Scientist: The target is YneJ, a transcriptional regulator from Enterobacteriaceae. Its sequence, possibly just one domain, is: MDLTQLEMFNAVAEAGSITQAAAIVHRVPSNLTTRLRQLETELGVDLFIRENQRLRLSPAGHNFLRYSQQFSR

The binder is an antibody Fv that starts as: VH: QLQLQESGPGLVKPSETLTLTCTVSGGSSIFLFVRDVWIRQPPGKGLEWIGHIIFPVFTNYNPSLKSRVTVSVDTSKNQFSLKLNSVAATDTALYYCARTSLFEGLKDQDIWGQGTLVTVSS VL: QSALTQPASVSGSPGQSITISCTGTSSDFGDDNPLSWYQQHPGKAPELMIYKDSNRASGVSDRFSGSKSGNTASLTISGLQAEDEADYYCSSQTSNYNDVFGGGTKLTVL

The two are predicted to dock like this:
């Protein structure tokens, strides 16, 4: 886990889209997908629910967002 | 210096509940984005992961123990705890608590307690 | 729970290089699952030697090196010394987010 992964998580949570979040954090979408999957693996939970090409926060994702935003300030 | 110390009973009767506490002292006692772990080692045997908590969100338990184990955190006391229900002689072991940071550059700081021996005997 | 497989024992003479293997399945060694190595002397708590496959923990001699390829990780100890005689454990996270230890390897320095 690093601050870059937390920034990527926050951007996806706000944008609801990997493509839009990737533009915000100046990365390619595949890099975001890989880095966020690494974060989920390290935490041992899925932070997102994938439905019809859209990402939504899981219950764990909503809880994680509170703490991730504290580190981004 | 951050330090971890296990505490609890040295002797527990079969079918009872084992409760162990790990007290975190020294430095800033921040529980966010750390992995607090319980490990045991039966006499003369290898290490066995019991479970861990990433406060406040994520717990994972050894599948062989999952029905009997709970890990919890009390941030007001700078403690995390292990509860193991319905103990048997096979739960006799040296019990360790440990902490690892999830942040890159701090993962080389894996801190263990000294361990506490728990004997399950009539 | 799938265990990581380690040899029960390995031996070497002072000054030799030895390698301890740790073999798992793809579920034990997913692409993002870091592997660690621990050293345990008798009567002591385990100490972290290697984390994230190949990084040495602070204060660990450069005689210790870690690698991972496919489903096999290796701990190599060069310039073997009497103080290296200990039990060694690998540890990883499975794809089900469970932590796992290998069975341990007793290193004997002859």
């Amino acid at each position: 886990m690093d601050l870059t992964q937390l920034e990527m998580f926050n951007a996806v949570a706000e944008a609801g889209s990997i493509t839009q979040a990737a533009a915000i954090v100046h990365r390619v979408p595949s890099n975001l997908t890989t880095r966020l999957r690494q974060l989920e693996t390290e935490l041992g939970v899925d932070l997102f629910i994938r439905e019809n090409q859209r990402l939504r926060l899981s219950p764990a994702g909503h809880n994680f967002l509170r703490y991730s935003q504290q580190f981004s300030r | 210096q951050l330090q971890l110390q296990e505490s609890g009973p040295g002797l527990v009767k079969p079918s009872e509940t084992l409760t162990l506490t790990c007290t975190v002292s020294g430095g800033s006692s921040i529980f966010l984005f750390v992995r607090d772990v319980w490990i045991r080692q039966p006499p003369g045997k290898g290490l066995e992961w019991i479970g861990h908590i990433i406060f406040p969100v994520f717990t994972n338990y050894n599948p062989s123990l999952k029905s009997r184990v709970t890990v919890s955190v009390d941030t007001s006391k700078n403690q995390f705890s292990l509860k193991l229900n319905s103990v048997a002689a096979t739960d006799t072991a040296l019990y360790y608590c440990a902490r690892t940071s999830l942040f890159e550059g701090l993962k080389d700081q894996d801190i263990w307690g000294q361990g506490t021996l728990v004997t399950v005997s009539s | 729970q799938s265990a990581l497989t380690q040899p029960a024992s390995v031996s070497g003479s002072p000054g030799q290089s030895i390698t301890i293997s740790c073999t798992g399945t793809s579920s034990d060694f997913g692409d993002d699952n870091p592997l660690s190595w621990y050293q345990q002397h008798p009567g002591k708590a385990p100490e972290l030697m290697i984390y994230k496959d190949s990084n040495r923990a602070s204060g660990v001699s450069d005689r210790f090196s870690g690698s991972k390829s496919g489903n096999t990780a290796s701990l190599t100890i060069s310039g073997l010394q009497a103080e290296d005689e200990a039990d060694y454990y690998c540890s990883s996270q499975t794809s089900n987010y469970n932590d796992v230890f290998g069975g341990g390897t007793k290193l004997t320095v002859l």

Where does it sit?

Colleague: On a surface of helices and loops that includes the target's N-terminus and mixes hydrophobic and charged side chains. Every structure and binding outcome here is computed, not measured. HC and LC mark the binder's heavy and light chains, each numbered sequentially.

Scientist: HC Pro56 rests against target Tyr67, and LC Asp32 grazes target Thr41. How does HC P56G + LC D32Y look for binding?

Colleague: Very promising: predicted binding improves greatly, making this the running best. LC Tyr32 packs against target Arg37 and Gln38 and makes a backbone hydrogen bond to Thr41, while HC Gly56 has no stable contact. HC Phe55 gains target Phe64 and LC Lys52 forms a salt bridge with target Glu42, though some HC contacts disappear. The tyrosine probably covers the helix better than aspartate, but glycine may also help by letting its loop resettle.

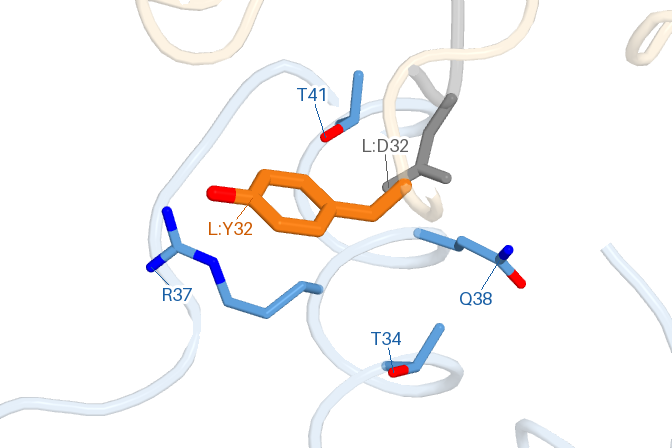
LC D32Y beside target Thr34, Arg37, Gln38 and Thr41, with the old side chain gray, the new one orange and target residues blue. Throughout, dashed lines are the polar contacts of just the one model drawn; the description keeps to bonds found in a majority of the models.

Scientist: LC Tyr32 now holds that helix, while LC Tyr97 lies across target Glu40, Thr41 and Gly44 through Asp46, hydrogen-bonding to Asp46. Say whether LC Y32E + LC Y97F raises binding.

Colleague: It doesn't; it sharply lowers predicted binding. No reliable pose emerges, so I can only suspect the lost ring at LC 32, the lost hydroxyl at LC 97, or both.

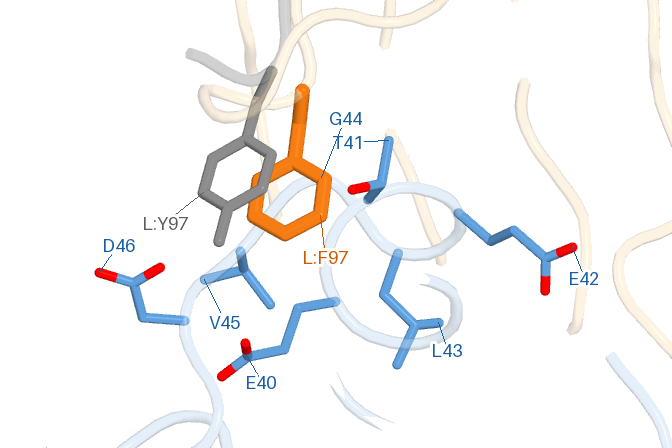
LC Y97F, overlaid on the earlier pose, with target Glu40 through Asp46.

Scientist: HC Arg35 hydrogen-bonds to the backbone of target Glu42, and HC Lys107 currently has no lasting contact. Is the HC R35K + HC K107N variant a tighter or a looser binder than the running best?

Colleague: Tighter, by prediction, and both mutations are carried forward. Neither new residue engages the target steadily, so the contacts don't explain the gain.

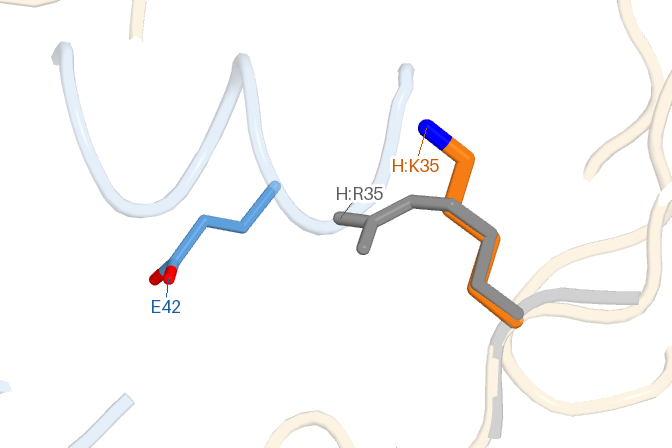
HC R35K with target Glu42.

Scientist: HC Asn60 hydrogen-bonds to the backbone of target Gly44, and LC Tyr97 to target Arg37 and Asp46. Does HC N60H + LC Y97E bind more tightly than the running best?

Colleague: No; predicted binding is much weaker, and the binder's placement is uncertain. Glutamate would remove the ring and bring negative charge near target Glu40 and Asp46, while histidine may not reproduce asparagine's bond.

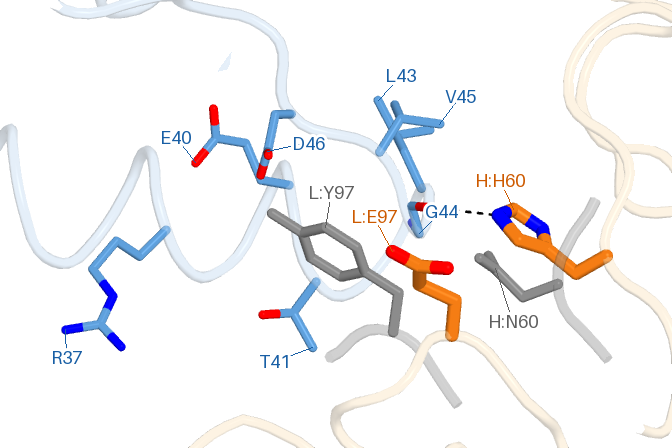
LC Y97E and HC N60H near target Arg37, Glu40, Gly44 and Asp46.

Scientist: HC Ile54 touches target Leu43, and HC Phe58 sits on target Val45 and Ala60. Is HC I54L + HC F58G likely to strengthen binding?

Colleague: No, it is expected to weaken it greatly. HC Leu54 still reaches target Leu43, but HC Gly58 holds nothing steadily. Target Phe64 and Tyr67 also lose HC Phe55 and meet HC Phe33 instead. Removing the ring plausibly unsettles this hydrophobic cluster, though the leucine may contribute.

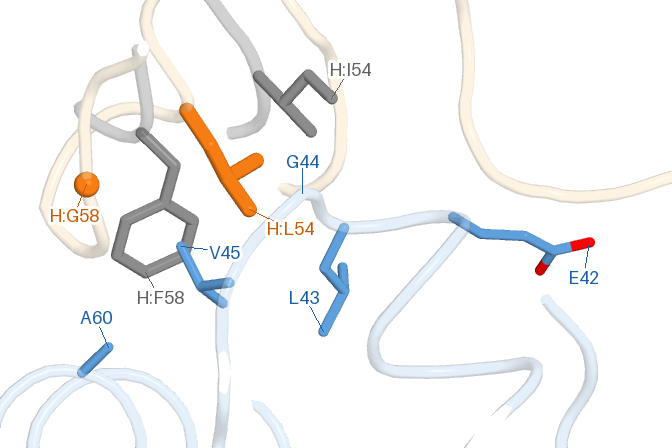
HC I54L and HC F58G near target Leu43, Val45 and Ala60.

Scientist: HC Leu102 and HC Glu104 both bond backbone to backbone with target Met1. The leucine also packs against it, and the glutamate lies near the like-charged target Asp2. How does HC L102M + HC E104N look?

Colleague: Poor; computed binding deteriorates. Yet both backbone bonds survive, HC Met102 adds target Glu42 and Leu43, and HC Asn104 adds hydrogen bonds to target Met1 and Asp2. The salt bridge between LC Lys52 and target Glu42 is lost, which may outweigh those additions.

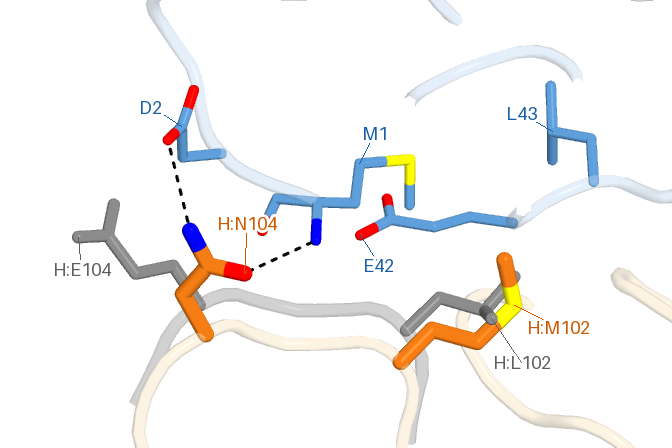
HC L102M and HC E104N with target Met1, Asp2, Glu42 and Leu43.

Scientist: So HC Phe58 remains on target Val45 and Ala60, and HC Leu102 on target Met1. Say whether HC F58I + HC L102H raises binding.

Colleague: It doesn't; modelled binding falls steeply, with no dependable pose. Isoleucine may not span the patch as a flat ring does, and the more polar histidine may suit a methionine neighbour poorly.

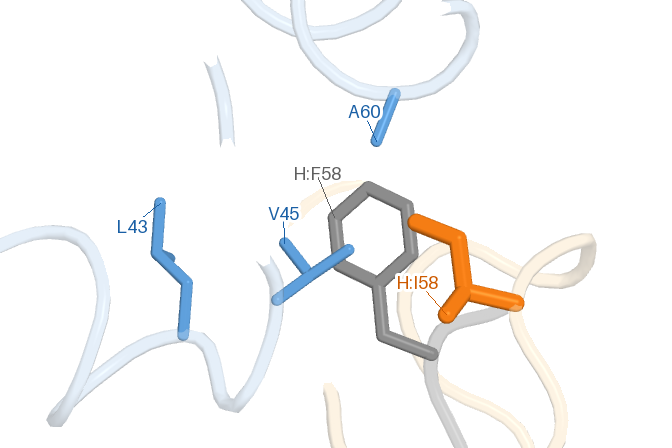
HC F58I with target Leu43, Val45 and Ala60.

Scientist: HC F58N + HC E104S replaces that same ring, along with the glutamate beside target Met1 and Asp2. Relative to the running best, is it tighter or looser?

Colleague: Far looser in the prediction, which gives no trustworthy contacts. Small, polar asparagine seems a bad match for a hydrophobic patch, and any relief of charge repulsion by serine evidently cannot rescue the pair.

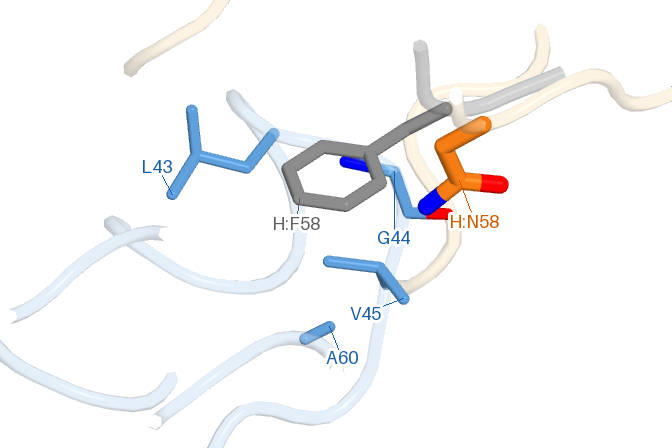
HC F58N, overlaid on the earlier pose, with target Leu43, Gly44, Val45 and Ala60.

Scientist: HC Phe55 nestles against target Leu43, Phe64 and Tyr67, and HC Glu104 still bonds to target Met1. Does HC F55V + HC E104V bind more tightly?

Colleague: No; predicted binding is weaker. HC Val55 keeps only target Leu43, although HC Phe58 picks up target Phe64. HC Val104 retains the backbone bond. Valine at HC 55 is probably too short to reach the two aromatic rings, but its effect isn't isolated.

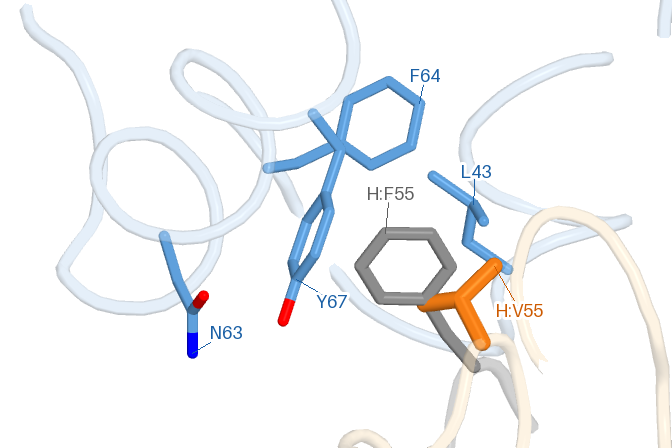
HC F55V with target Leu43, Asn63, Phe64 and Tyr67.

Scientist: LC Gln93 only brushes target Thr41, and HC Glu104 remains by the target's N-terminus. Is HC E104S + LC Q93D likely to strengthen binding?

Colleague: No, it is predicted to weaken it severely, leaving no credible pose. Aspartate could be repelled by nearby target Glu42, but the serine appears in another poor variant and may share the blame.

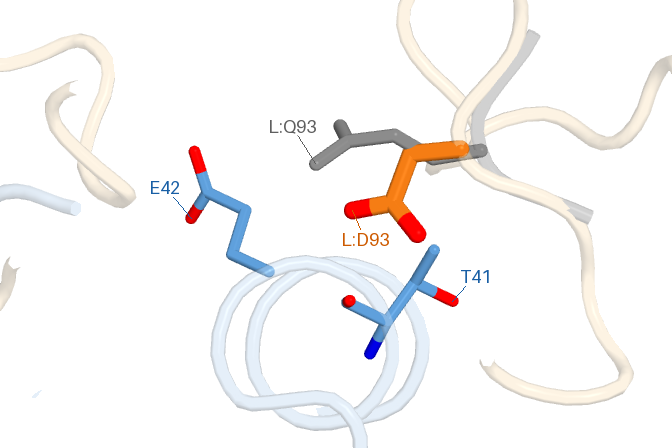
LC Q93D, overlaid on the earlier pose, with target Thr41 and Glu42.

Scientist: HC E104Y + LC S95R changes that glutamate near target Asp2, plus a serine that skims target Arg37. How does it look for binding?

Colleague: Very poor; computed binding deteriorates greatly. Without a settled pose the reasons are guesses: the new arginine may repel target Arg37, or the tyrosine may crowd the N-terminus.

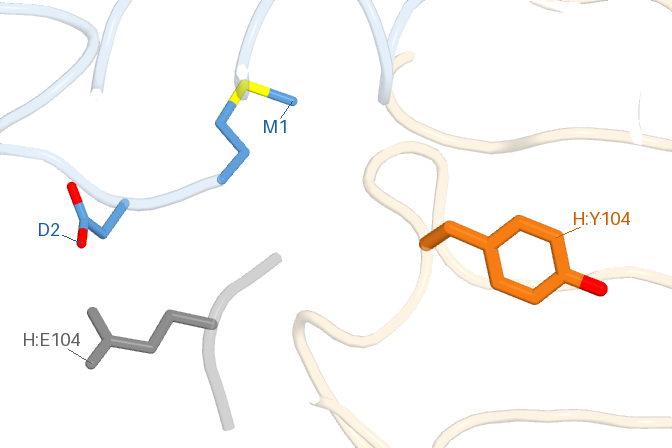
HC E104Y, overlaid on the earlier pose, with target Met1 and Asp2.

Scientist: HC Phe33 leans on target Met1, and LC Tyr97 covers its patch between target Glu40 and Asp46. Say whether HC F33W + LC Y97V raises binding.

Colleague: It doesn't; predicted binding drops heavily, and the complex is poorly defined. Valine has neither tyrosine's reach nor its hydroxyl, and tryptophan may be too bulky.

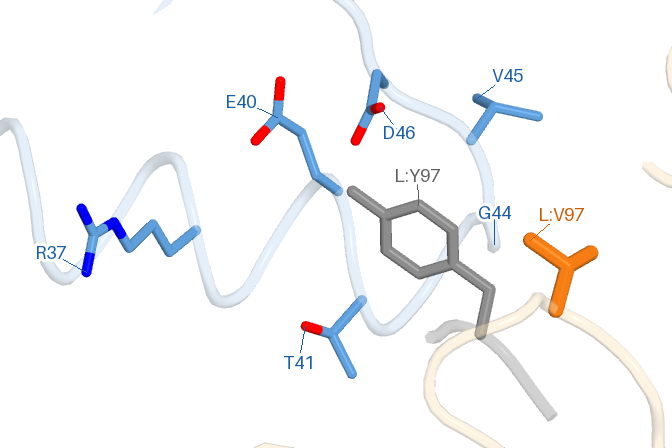
LC Y97V near target Arg37, Glu40, Thr41 and Asp46.

Scientist: Neither HC Val57 nor LC Ala57 has a steady target contact. Is HC V57I + LC A57P tighter or looser than the running best?

Colleague: Tighter, as modelled, so it becomes the running best. HC Ile57 lightly touches target Asn63 and Tyr67, HC Phe58 gains target Phe64, and LC Pro57 makes no lasting contact. The extra methyl group may improve the hydrophobic fit, or proline may stiffen its own loop.

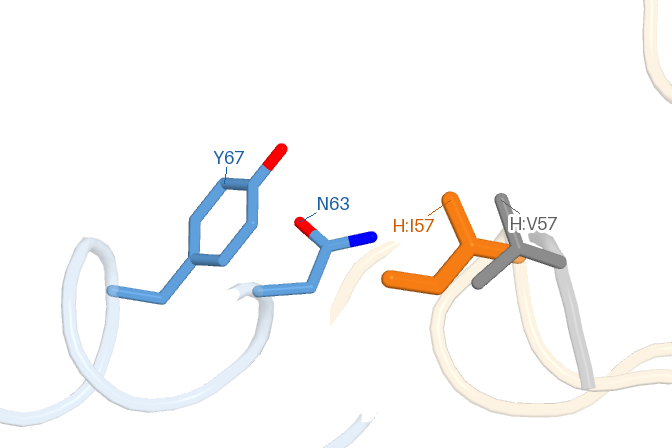
HC V57I with target Asn63 and Tyr67.

Scientist: LC Gln93 now packs against target Thr41 and hydrogen-bonds to its backbone, while HC Ile54 still meets target Leu43. Does HC I54L + LC Q93D bind more tightly?

Colleague: No; expected binding is far weaker, with no reliable placement. Aspartate is shorter and cannot donate a hydrogen bond as glutamine does, and leucine branches differently from isoleucine. Both appear in earlier losing pairs, so either could be responsible.

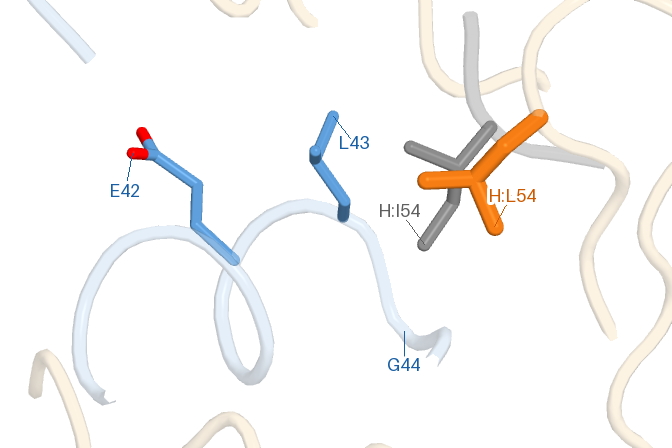
HC I54L with target Glu42, Leu43 and Gly44.

Scientist: HC Thr100 and HC Leu106, both in CDR-H3, have no persistent target contacts. Is HC T100R + HC L106Y likely to strengthen binding?

Colleague: Yes, the prediction says so, and this is the new running best. Neither new side chain holds the target. Elsewhere, HC Ile57 settles onto target Tyr67, LC Tyr32 trades packing on target Thr34 for Thr41, and LC Gln93 loses its packing there. An indirect effect on loop shape is possible, but the contacts don't establish it.

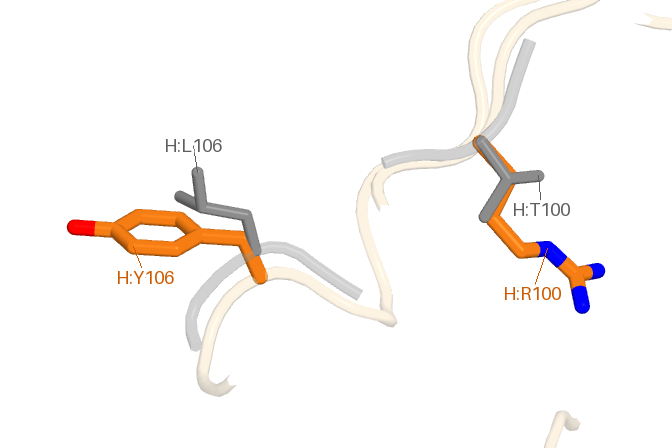
HC T100R and HC L106Y, with no target residue close enough to draw.

Scientist: HC Phe33 now contacts target Met1, Leu6 and Phe71, and LC Tyr97 keeps its patch and its bond to target Asp46. How does HC F33L + LC Y97Q look?

Colleague: Very poor; predicted binding deteriorates sharply, and no convincing pose remains. Both mutations remove a ring, and leucine and glutamine probably cannot supply the same broad packing.

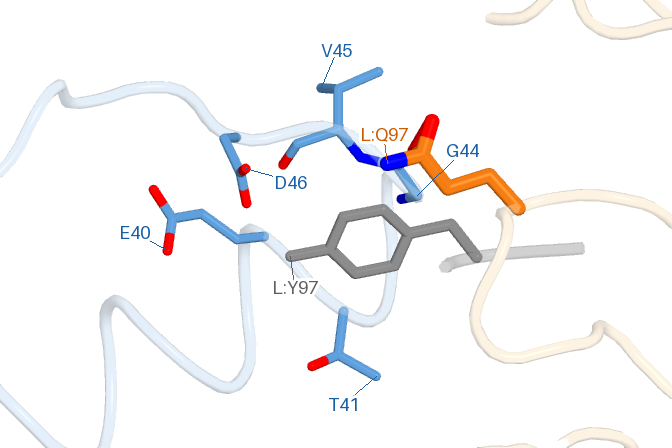
LC Y97Q with target Glu40, Thr41, Gly44, Val45 and Asp46.

Scientist: Which design is best overall?

Colleague: The one carrying HC R35K + P56G + V57I + T100R + L106Y + K107N and LC D32Y + A57P. It has a confidently modelled interface and is predicted to bind far better than the start. Its sequence is: VH: QLQLQESGPGLVKPSETLTLTCTVSGGSSIFLFVKDVWIRQPPGKGLEWIGHIIFGIFTNYNPSLKSRVTVSVDTSKNQFSLKLNSVAATDTALYYCARRSLFEGYNDQDIWGQGTLVTVSS VL: QSALTQPASVSGSPGQSITISCTGTSSDFGDYNPLSWYQQHPGKAPELMIYKDSNRPSGVSDRFSGSKSGNTASLTISGLQAEDEADYYCSSQTSNYNDVFGGGTKLTVL

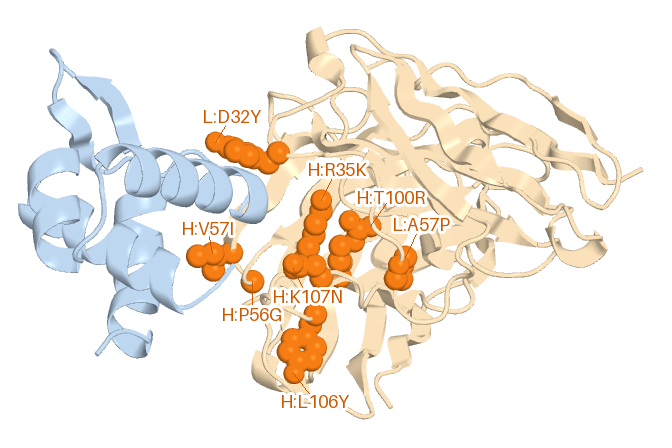
The whole final complex, with the target pale blue, the binder pale orange and side chains that differ from the start as orange spheres.

Scientist: What does this target want from a binder?

Colleague: The mutations come in pairs, so individual roles are inferred, but the predictions favor aromatic rings in three places. HC Phe55 and Phe58, flanked by HC Ile54 and Ile57, cover the target's hydrophobic patch of Leu43, Val45, Ala60, Phe64 and Tyr67. HC Phe33 meets target Met1, Leu6 and Phe71. On the more polar stretch from target Arg37 to Asp46, they favor tyrosines at LC 32 and LC 97, the latter adding a hydrogen bond to its packing.

Hydrogen bonds to the target's backbone complete the interface: HC Leu102 and Glu104 to Met1, HC Asn60 to Gly44, and LC Gln93 to Thr41.

The predictions disfavor variants that shrink those rings or put acidic residues at LC 32, 93 or 97, and no pair replacing HC Glu104 helps, despite its acidic neighbour. They favor keeping this core and changing positions that have little contact with the target.